Researcher: The surface this nanobody covers is a mostly helical patch of a bacterial DUF771 domain-containing protein, with some adjoining loops.

The target sequence is: MSQTIEINTPLQILIPSHLKVVEIEEYESLKKKDLMGKTWTMENLKDQLKTTDEDWIKEKILYPNRDILDVRNGGFVRYSKGKGNPWKFNALEMAKYLQDNWADIMSD

The starting nanobody is: QVQLVESGGGLVQAGGSLRLSCTASGYISKIKSMAWYRQAPGKERELVAAIIGPRYKMYADSVKGRFTISRDNTKNTVSLQMDSLKPEDTAVYYCNAYIRARGSSGDEYFWGQGTQVTVSS

Predicted structure:
């Protein structure tokens, strides 16, 4: 059971000049717009995951479920075919995928 | 030792609905994804819908807005609710899953036997 303390005087809360208060729906919309239409490369994905281990990314994220993730089947990953055919990812969908599957990706 | 069993297929008139179900059984450590594919006579098998992990869902363009995939992790079951069915949806529907079997060092794809869906005009 929580307790409350009643404050009978006006309160002022200082918002530092480098911060803004926004509605949560506006915040979520801005996050989606930041990624909308953007393409990530392998370097972007490494940066998002804070790793330089490309083989780990391939084994944990890209090769599992390849048939589903492939853009040819409606997915969001353009699989590399070697030199001149780099990896490309739909940024918004990859970000959603990483968020939804973070625990599975990080487990052994 | 892992088996996928589909159910829920049948004959339905255009505009009608069906709900497919697929249950994975056997020595299962983890189900990483479940999906529905379909194959019409004379055509290649195609992905219809998939769920990867707990919530990430994908649909073929031809079924978006009409089909809904859902997963019940407590029963190792995936379902495909098919609404506003069209004659073009007539096919054998296959359940597919990417599974870590108990005692296995790796993950494998497993397939069900398929269930016929026929949509009459």
């Amino acid at each position: 059971m929580s307790q409350t303390i009643e404050i009978n005087t006006p309160l002022q809360i200082l918002i530092p000049s480098h911060l803004k208060v926004v509605e949560i729906e506006e915040y979520e919309s801005l996050k989606k717009k930041d990624l909308m239409g953007k393409t990530w490369t392998m370097e972007n994905l490494k940066d998002q995951l804070k790793t330089t281990d490309e083989d780990w990314i391939k084994e944990k994220i890209l090769y599992p479920n390849r048939d589903i993730l492939d853009v040819r089947n409606g997915g969001f990953v353009r699989y590399s075919k070697g030199k001149g055919n780099p990896w490309k990812f739909n940024a918004l969908e990859m970000a959603k995928y990483l968020q939804d599957n973070w625990a599975d990706i990080m487990s052994d | 030792q892992v088996q996928l069993v589909e159910s829920g297929g049948g004959l339905v008139q255009a505009g009608g609905s069906l709900r497919l179900s697929c249950t994975a059984s056997g020595y299962i450590s983890k189900i990483k994804s479940m999906a529905w594919y379909r194959q019409a006579p004379g055509k290649e098998r195609e992905l219809v819908a998939a769920i990867i992990g707990p919530r990430y869902k994908m649909y073929a363009d031809s079924v978006k807005g009409r089909f809904t995939i859902s997963r019940d992790n407590t029963k190792n079951t995936v379902s495909l609710q098919m609404d506003s069915l069209k004659p073009e949806d007539t096919a054998v529907y296959y359940c597919n899953a990417y599974i870590r079997a108990r005692g296995s060092s790796g993950d494998e794809y497993f397939w069900g036997q398929g269930t016929q869906v026929t949509v009459s005009s």

What does that surface offer?

Modeller: The target's I68, L69, F76 and Y97 form a hydrophobic area, bordered by polar N65 and acidic D67, E93, D100 and D104. All structures and binding outcomes here are computed predictions, and none comes from an assay. Numbering runs sequentially along each chain, without an antibody scheme.

Researcher: Take the binder mutations Y to F at position 56, in CDR2, and Y to R at position 98, in CDR3. What happens?

Modeller: Predicted binding is stronger, and this variant becomes the current lead. F56 keeps the tyrosine's contacts with the target's F76, K96 and Y97, but gives up D100 and the hydrogen bond to E93. R98, like Y98, rests against the target's P64, and now hydrogen bonds to N65, while the binder's S33 stops doing so. The binder also gains a salt bridge from K32 to D104 and a hydrogen bond from Y109 to the P64 backbone. Neither mutation can take the credit alone.

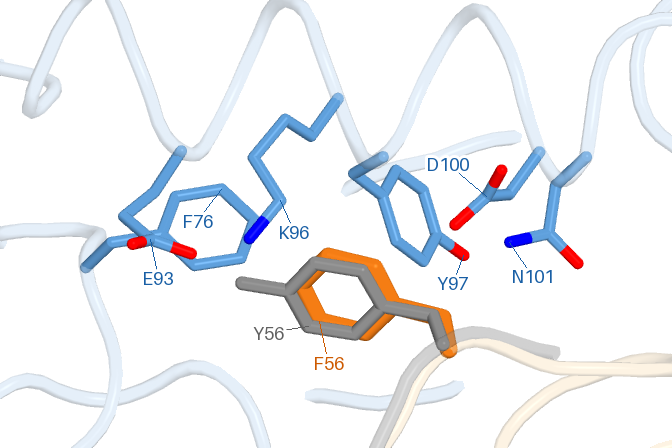
Y to F at position 56, with the old side chain gray, the new one orange, and target residues, including F76, E93, K96 and Y97, blue. Each close-up shows one of several predicted models, with close polar atoms joined by dashes; a bond that most other predictions lack is treated as absent in the text.

Researcher: What about S to V at position 33, in CDR1, with Y to K at position 109, in CDR3?

Modeller: The pair comes out ahead in the prediction and is carried forward. V33 only grazes the target's N65 and I68, as serine did. K109 trades the backbone hydrogen bond for a salt bridge with the target's D67, which also gains a hydrogen bond from the binder's Y37, while R98 loses contact with P64. A positive charge plausibly suits this acidic edge, though valine may contribute too.

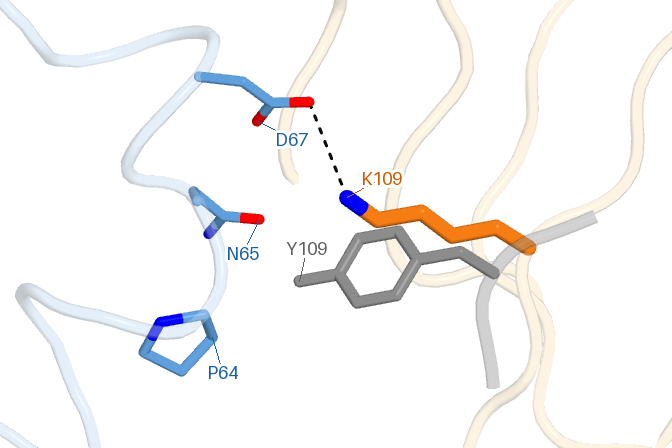
Y to K at position 109, with the target's P64, N65 and D67.

Researcher: And K to R at position 30, in CDR1, with R to G at position 55, in CDR2?

Modeller: That variant is predicted to bind worse, so the current lead stays. R30 preserves the salt bridge to the target's D104. Glycine, however, has no side chain to replace R55's packing and salt bridge with the target's D100. The binder's P54 settles against D100 but offers no charge, so the missing arginine is the likelier cause.

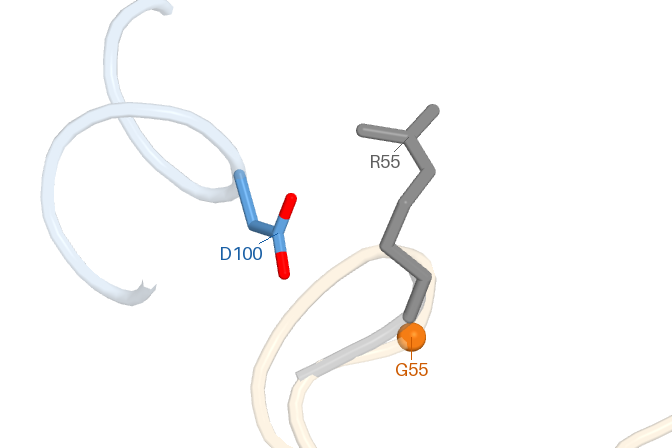
R to G at position 55, with the target's D100.

Researcher: What does R to S at position 98 do alone?

Modeller: Predicted binding is weaker, and R98 is retained. Arginine hydrogen bonds to the target's N65, whereas serine makes no lasting contact. It is polar, but probably too short to reach.

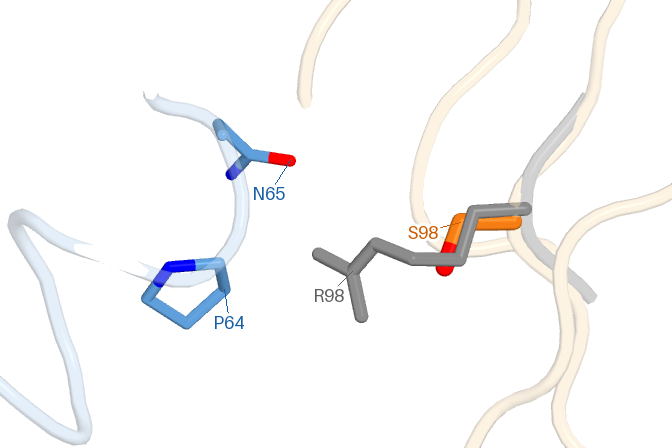
R to S at position 98, with the target's P64 and N65.

Researcher: How about I to W at position 52 and F to E at position 56, both in CDR2?

Modeller: The variant falls far behind in the prediction and is dropped. In the current lead, I52 nestles against the target's N65, I68, L69 and Y97, and F56 against F76, K96, Y97 and D100. The variant cannot be placed reliably, so its contacts are unknown. Tryptophan may be too bulky, and glutamate brings negative charge to a hydrophobic spot bordered by acids. Either could be responsible.

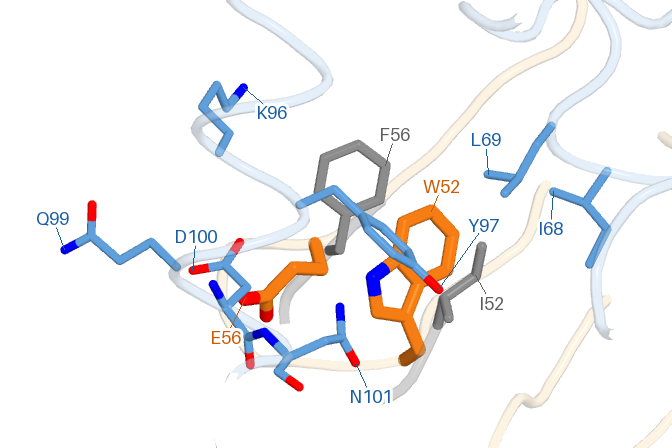
I to W at position 52 and F to E at position 56, laid onto the earlier design's pose, with target residues including I68, L69, Y97 and D100.

Researcher: Consider G to Q at position 53 with Y to L at position 59, also in CDR2.

Modeller: Together they weaken predicted binding, and neither is kept. Both sites stay marginal, with 53 near the target's N101 and 59 near G74, and now N73. Elsewhere, the binder's K30 loses its salt bridge to D104, F56 leaves K96, and M58 leaves G75. In exchange, K32 hydrogen bonds to N101, P54 meets D100, and F56 meets I68. This suggests a less favorable seating of the loops, perhaps because glycine allowed a backbone shape that glutamine resists.

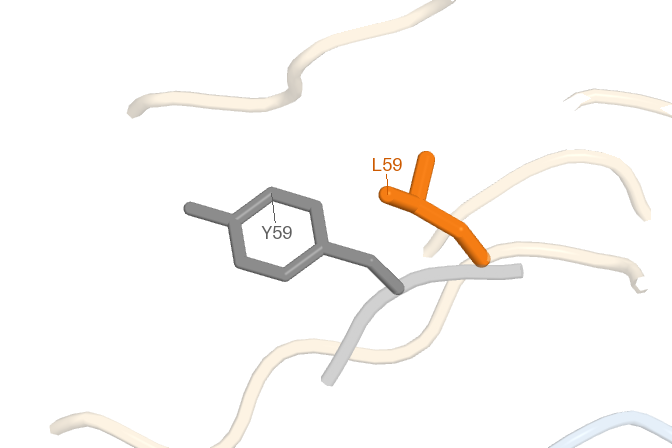
Y to L at position 59, with no target residue close enough to be drawn.

Researcher: What comes of V to L at position 33 with F to I at position 56?

Modeller: Predicted binding is much weaker, so the current lead stands. No dependable pose emerges to compare with V33's light touch on the target's N65 and I68, or with F56's snug fit. Isoleucine is hydrophobic, but may be unable to replace a flat ring beside the target's F76 and Y97. The larger leucine could also crowd its site.

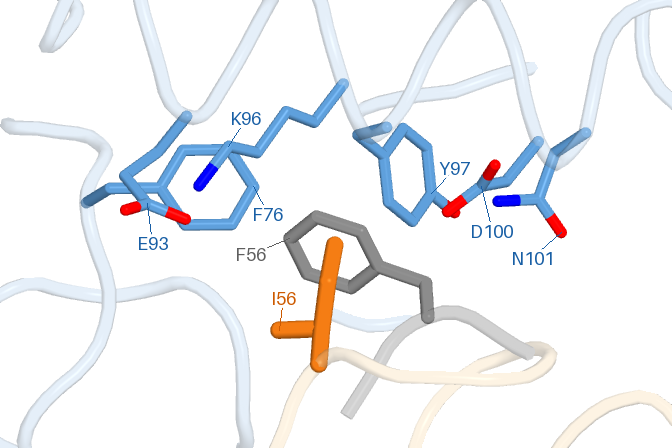
F to I at position 56, with target residues including F76, K96 and Y97.

Researcher: And G to T at position 106, in CDR3?

Modeller: The prediction is essentially unchanged, and glycine stays. Neither residue holds a contact with the target, so the added side chain apparently has nothing to engage.

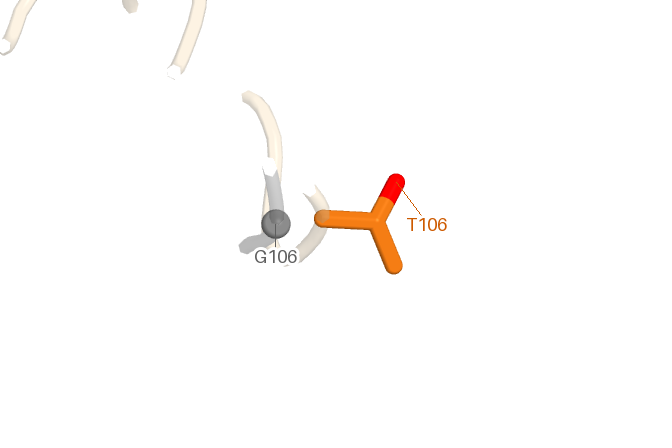
G to T at position 106, with no target residue close enough to be drawn.

Researcher: What about Y to F at position 59?

Modeller: It comes out level in the prediction and is not adopted. Tyrosine only brushes the target's G74, and phenylalanine has no persistent contact. The hydroxyl seems to contribute little.

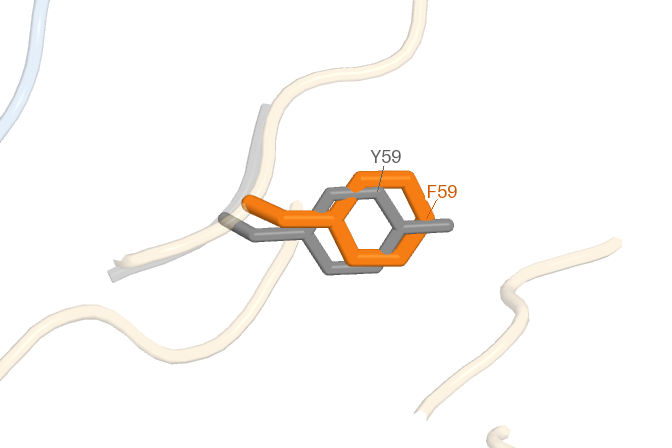
Y to F at position 59, with no target residue near enough to be shown.

Researcher: How does R to I at position 98 fare?

Modeller: It is predicted to bind worse, so arginine remains. Isoleucine just skims the target's P64 and N65, and its side chain cannot hydrogen bond. The binder also loses Y37's bond to D67 and I52's packing against N65. Taken with the serine result, this suggests the position needs both reach and a polar tip.

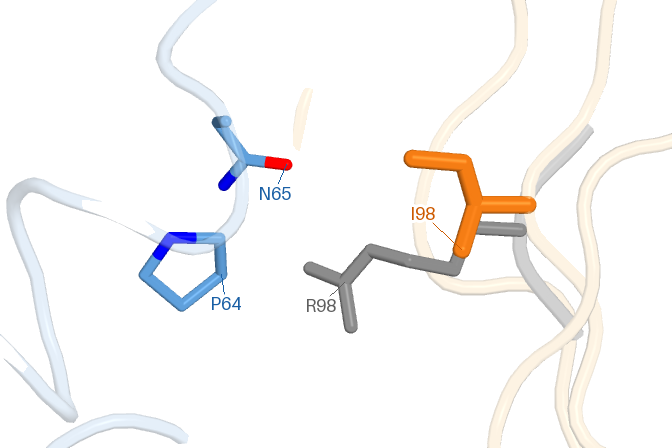
R to I at position 98, with the target's P64 and N65.

Researcher: And M to V at position 58, in CDR2?

Modeller: Predicted binding is stronger, making this the current lead. Methionine spreads across the target's I68, L69, G75 and F76, while valine keeps only I68. The contacts alone don't explain the gain. A compact, branched side chain may fit with less strain and lose less freedom on binding.

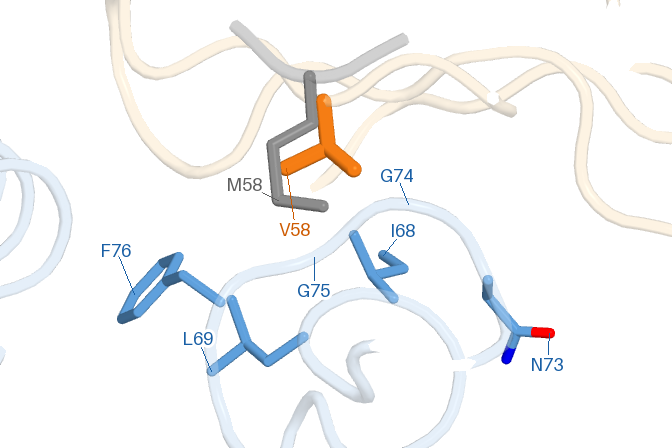
M to V at position 58, with target residues including I68, L69, G75 and F76.

Researcher: What follows from V to T at position 33 with P to E at position 54, in CDR2?

Modeller: Predicted binding is about the same, and neither is taken up. T33 adds a hydrogen bond to the target's N65, and the binder's framework L47 picks up N73. E54 loses proline's faint contact with the target's D100 and N101. The effects may cancel, or both may be small.

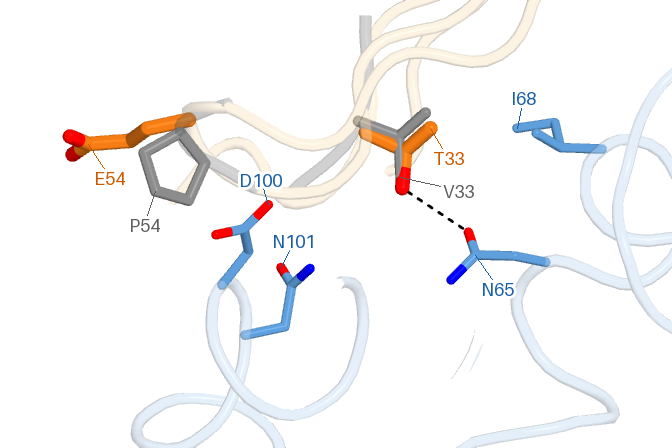
V to T at position 33 and P to E at position 54, with the target's N65, I68, D100 and N101.

Researcher: Take K to R at position 32, in CDR1, with F to L at position 56.

Modeller: This variant is predicted to bind far worse and is set aside. R32 keeps lysine's packing and salt bridge with the target's D104. L56 still meets the target's F76 and Y97 but loses K96, and the binder's I52 loses N65. New contacts from P54 to D100, V58 to G74, and R98 to D67, the last a salt bridge, don't compensate. I suspect the missing ring, although that mutation isn't isolated.

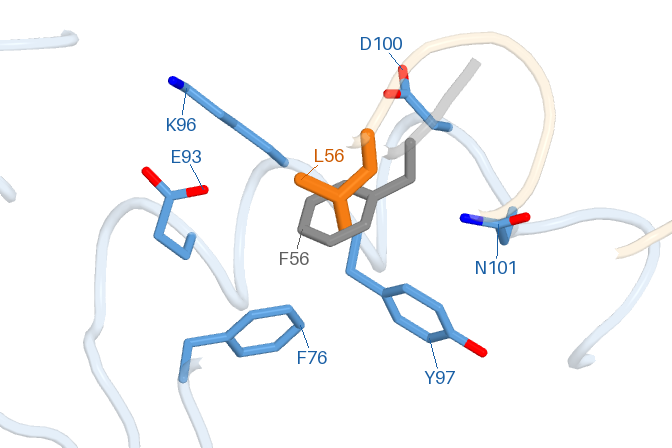
F to L at position 56, with target residues including F76, K96 and Y97.

Researcher: What about K to F at position 30 with I to Y at position 52?

Modeller: The pair lands far behind in the prediction and is discarded. Its placement is too uncertain to read contacts from. Phenylalanine cannot replace K30's salt bridge to the target's D104, and tyrosine may overfill the space I52 occupies by I68, L69 and Y97. That would agree with the tryptophan variant, though both carried another mutation.

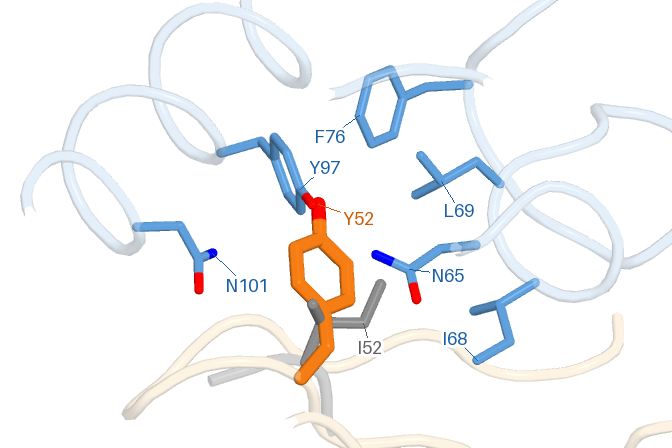
I to Y at position 52, laid onto the earlier design's pose, with target residues including N65, I68, L69 and Y97.

Researcher: And K to M at position 32?

Modeller: Predicted binding hardly moves, and lysine stays. Methionine gives up the salt bridge and most of the contact with the target's D104. That bridge therefore seems dispensable, perhaps because the binder's K30 also pairs with D104.

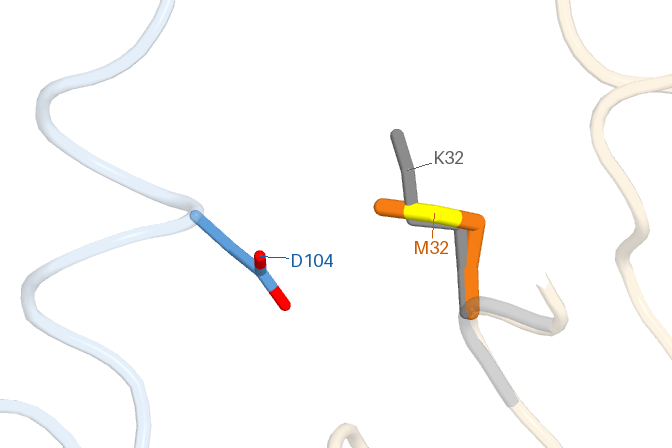
K to M at position 32, with the target's D104.

Researcher: What happens with F to Y at position 56 and V to L at position 58?

Modeller: Predicted binding is weaker, so F56 and V58 remain. Y56 regains the target's D100 and the hydrogen bond to E93. L58 extends beyond I68 to G74, G75 and F76, and the binder's I52 backbone hydrogen bonds to N101. The added contacts don't account for the decline. Burying a hydroxyl may cost more than its bond repays, or leucine may crowd the target's loop, as methionine perhaps did.

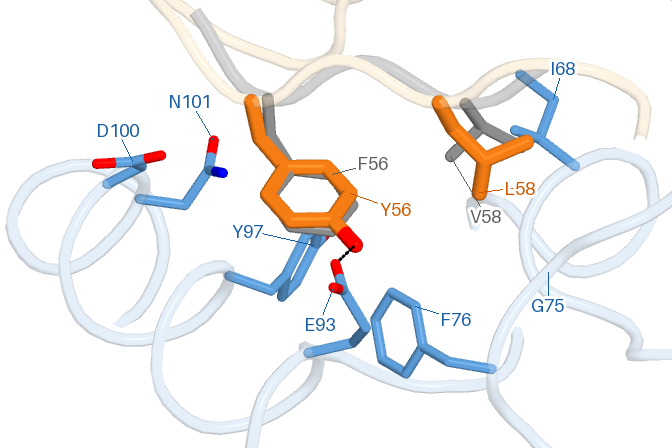
F to Y at position 56 and V to L at position 58, with target residues including I68, G75, F76 and E93.

Researcher: Which design is best overall?

Modeller: The one carrying V33, F56, V58, R98 and K109. It is predicted to bind far better than the start, with a confidently modelled interface.

Its sequence is: QVQLVESGGGLVQAGGSLRLSCTASGYISKIKVMAWYRQAPGKERELVAAIIGPRFKVYADSVKGRFTISRDNTKNTVSLQMDSLKPEDTAVYYCNARIRARGSSGDEKFWGQGTQVTVSS

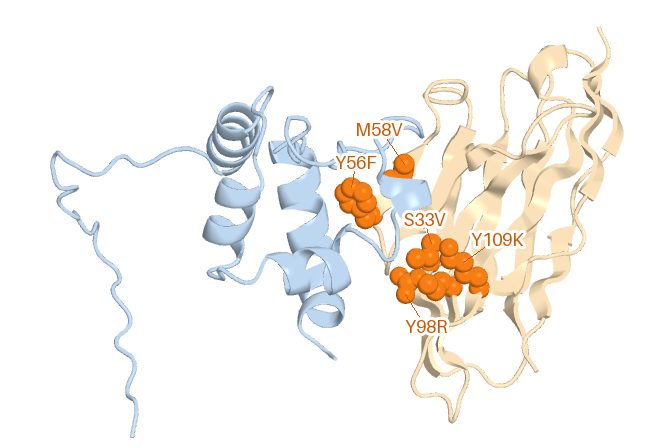
The whole final complex, with the target pale blue, the binder pale orange, and side chains that differ from the start as orange spheres.

Researcher: So what does this target want from a binder?

Modeller: The predictions favor a closely fitted hydrophobic center. On the binder, that means isoleucine at 52 against the target's I68, L69 and Y97, phenylalanine at 56 against F76, K96 and Y97, and compact valine at 58 joining framework L47 and A50 over I68.

Around that center they favor long, positive side chains: R55 for the target's D100, K30 for D104, and R98 to hydrogen bond with N65. The binder's K32 looks replaceable, and K109's bridge to D67 is less certain, since it isn't among the final design's main contacts.

They disfavor short or nonpolar residues at 98. From paired mutations, and so more tentatively, they also disfavor large aromatics at 52, glycine at 55, nonaromatic residues at 56, and longer side chains at 58. On this surface, fit appears to matter more for predicted binding than extra contacts do.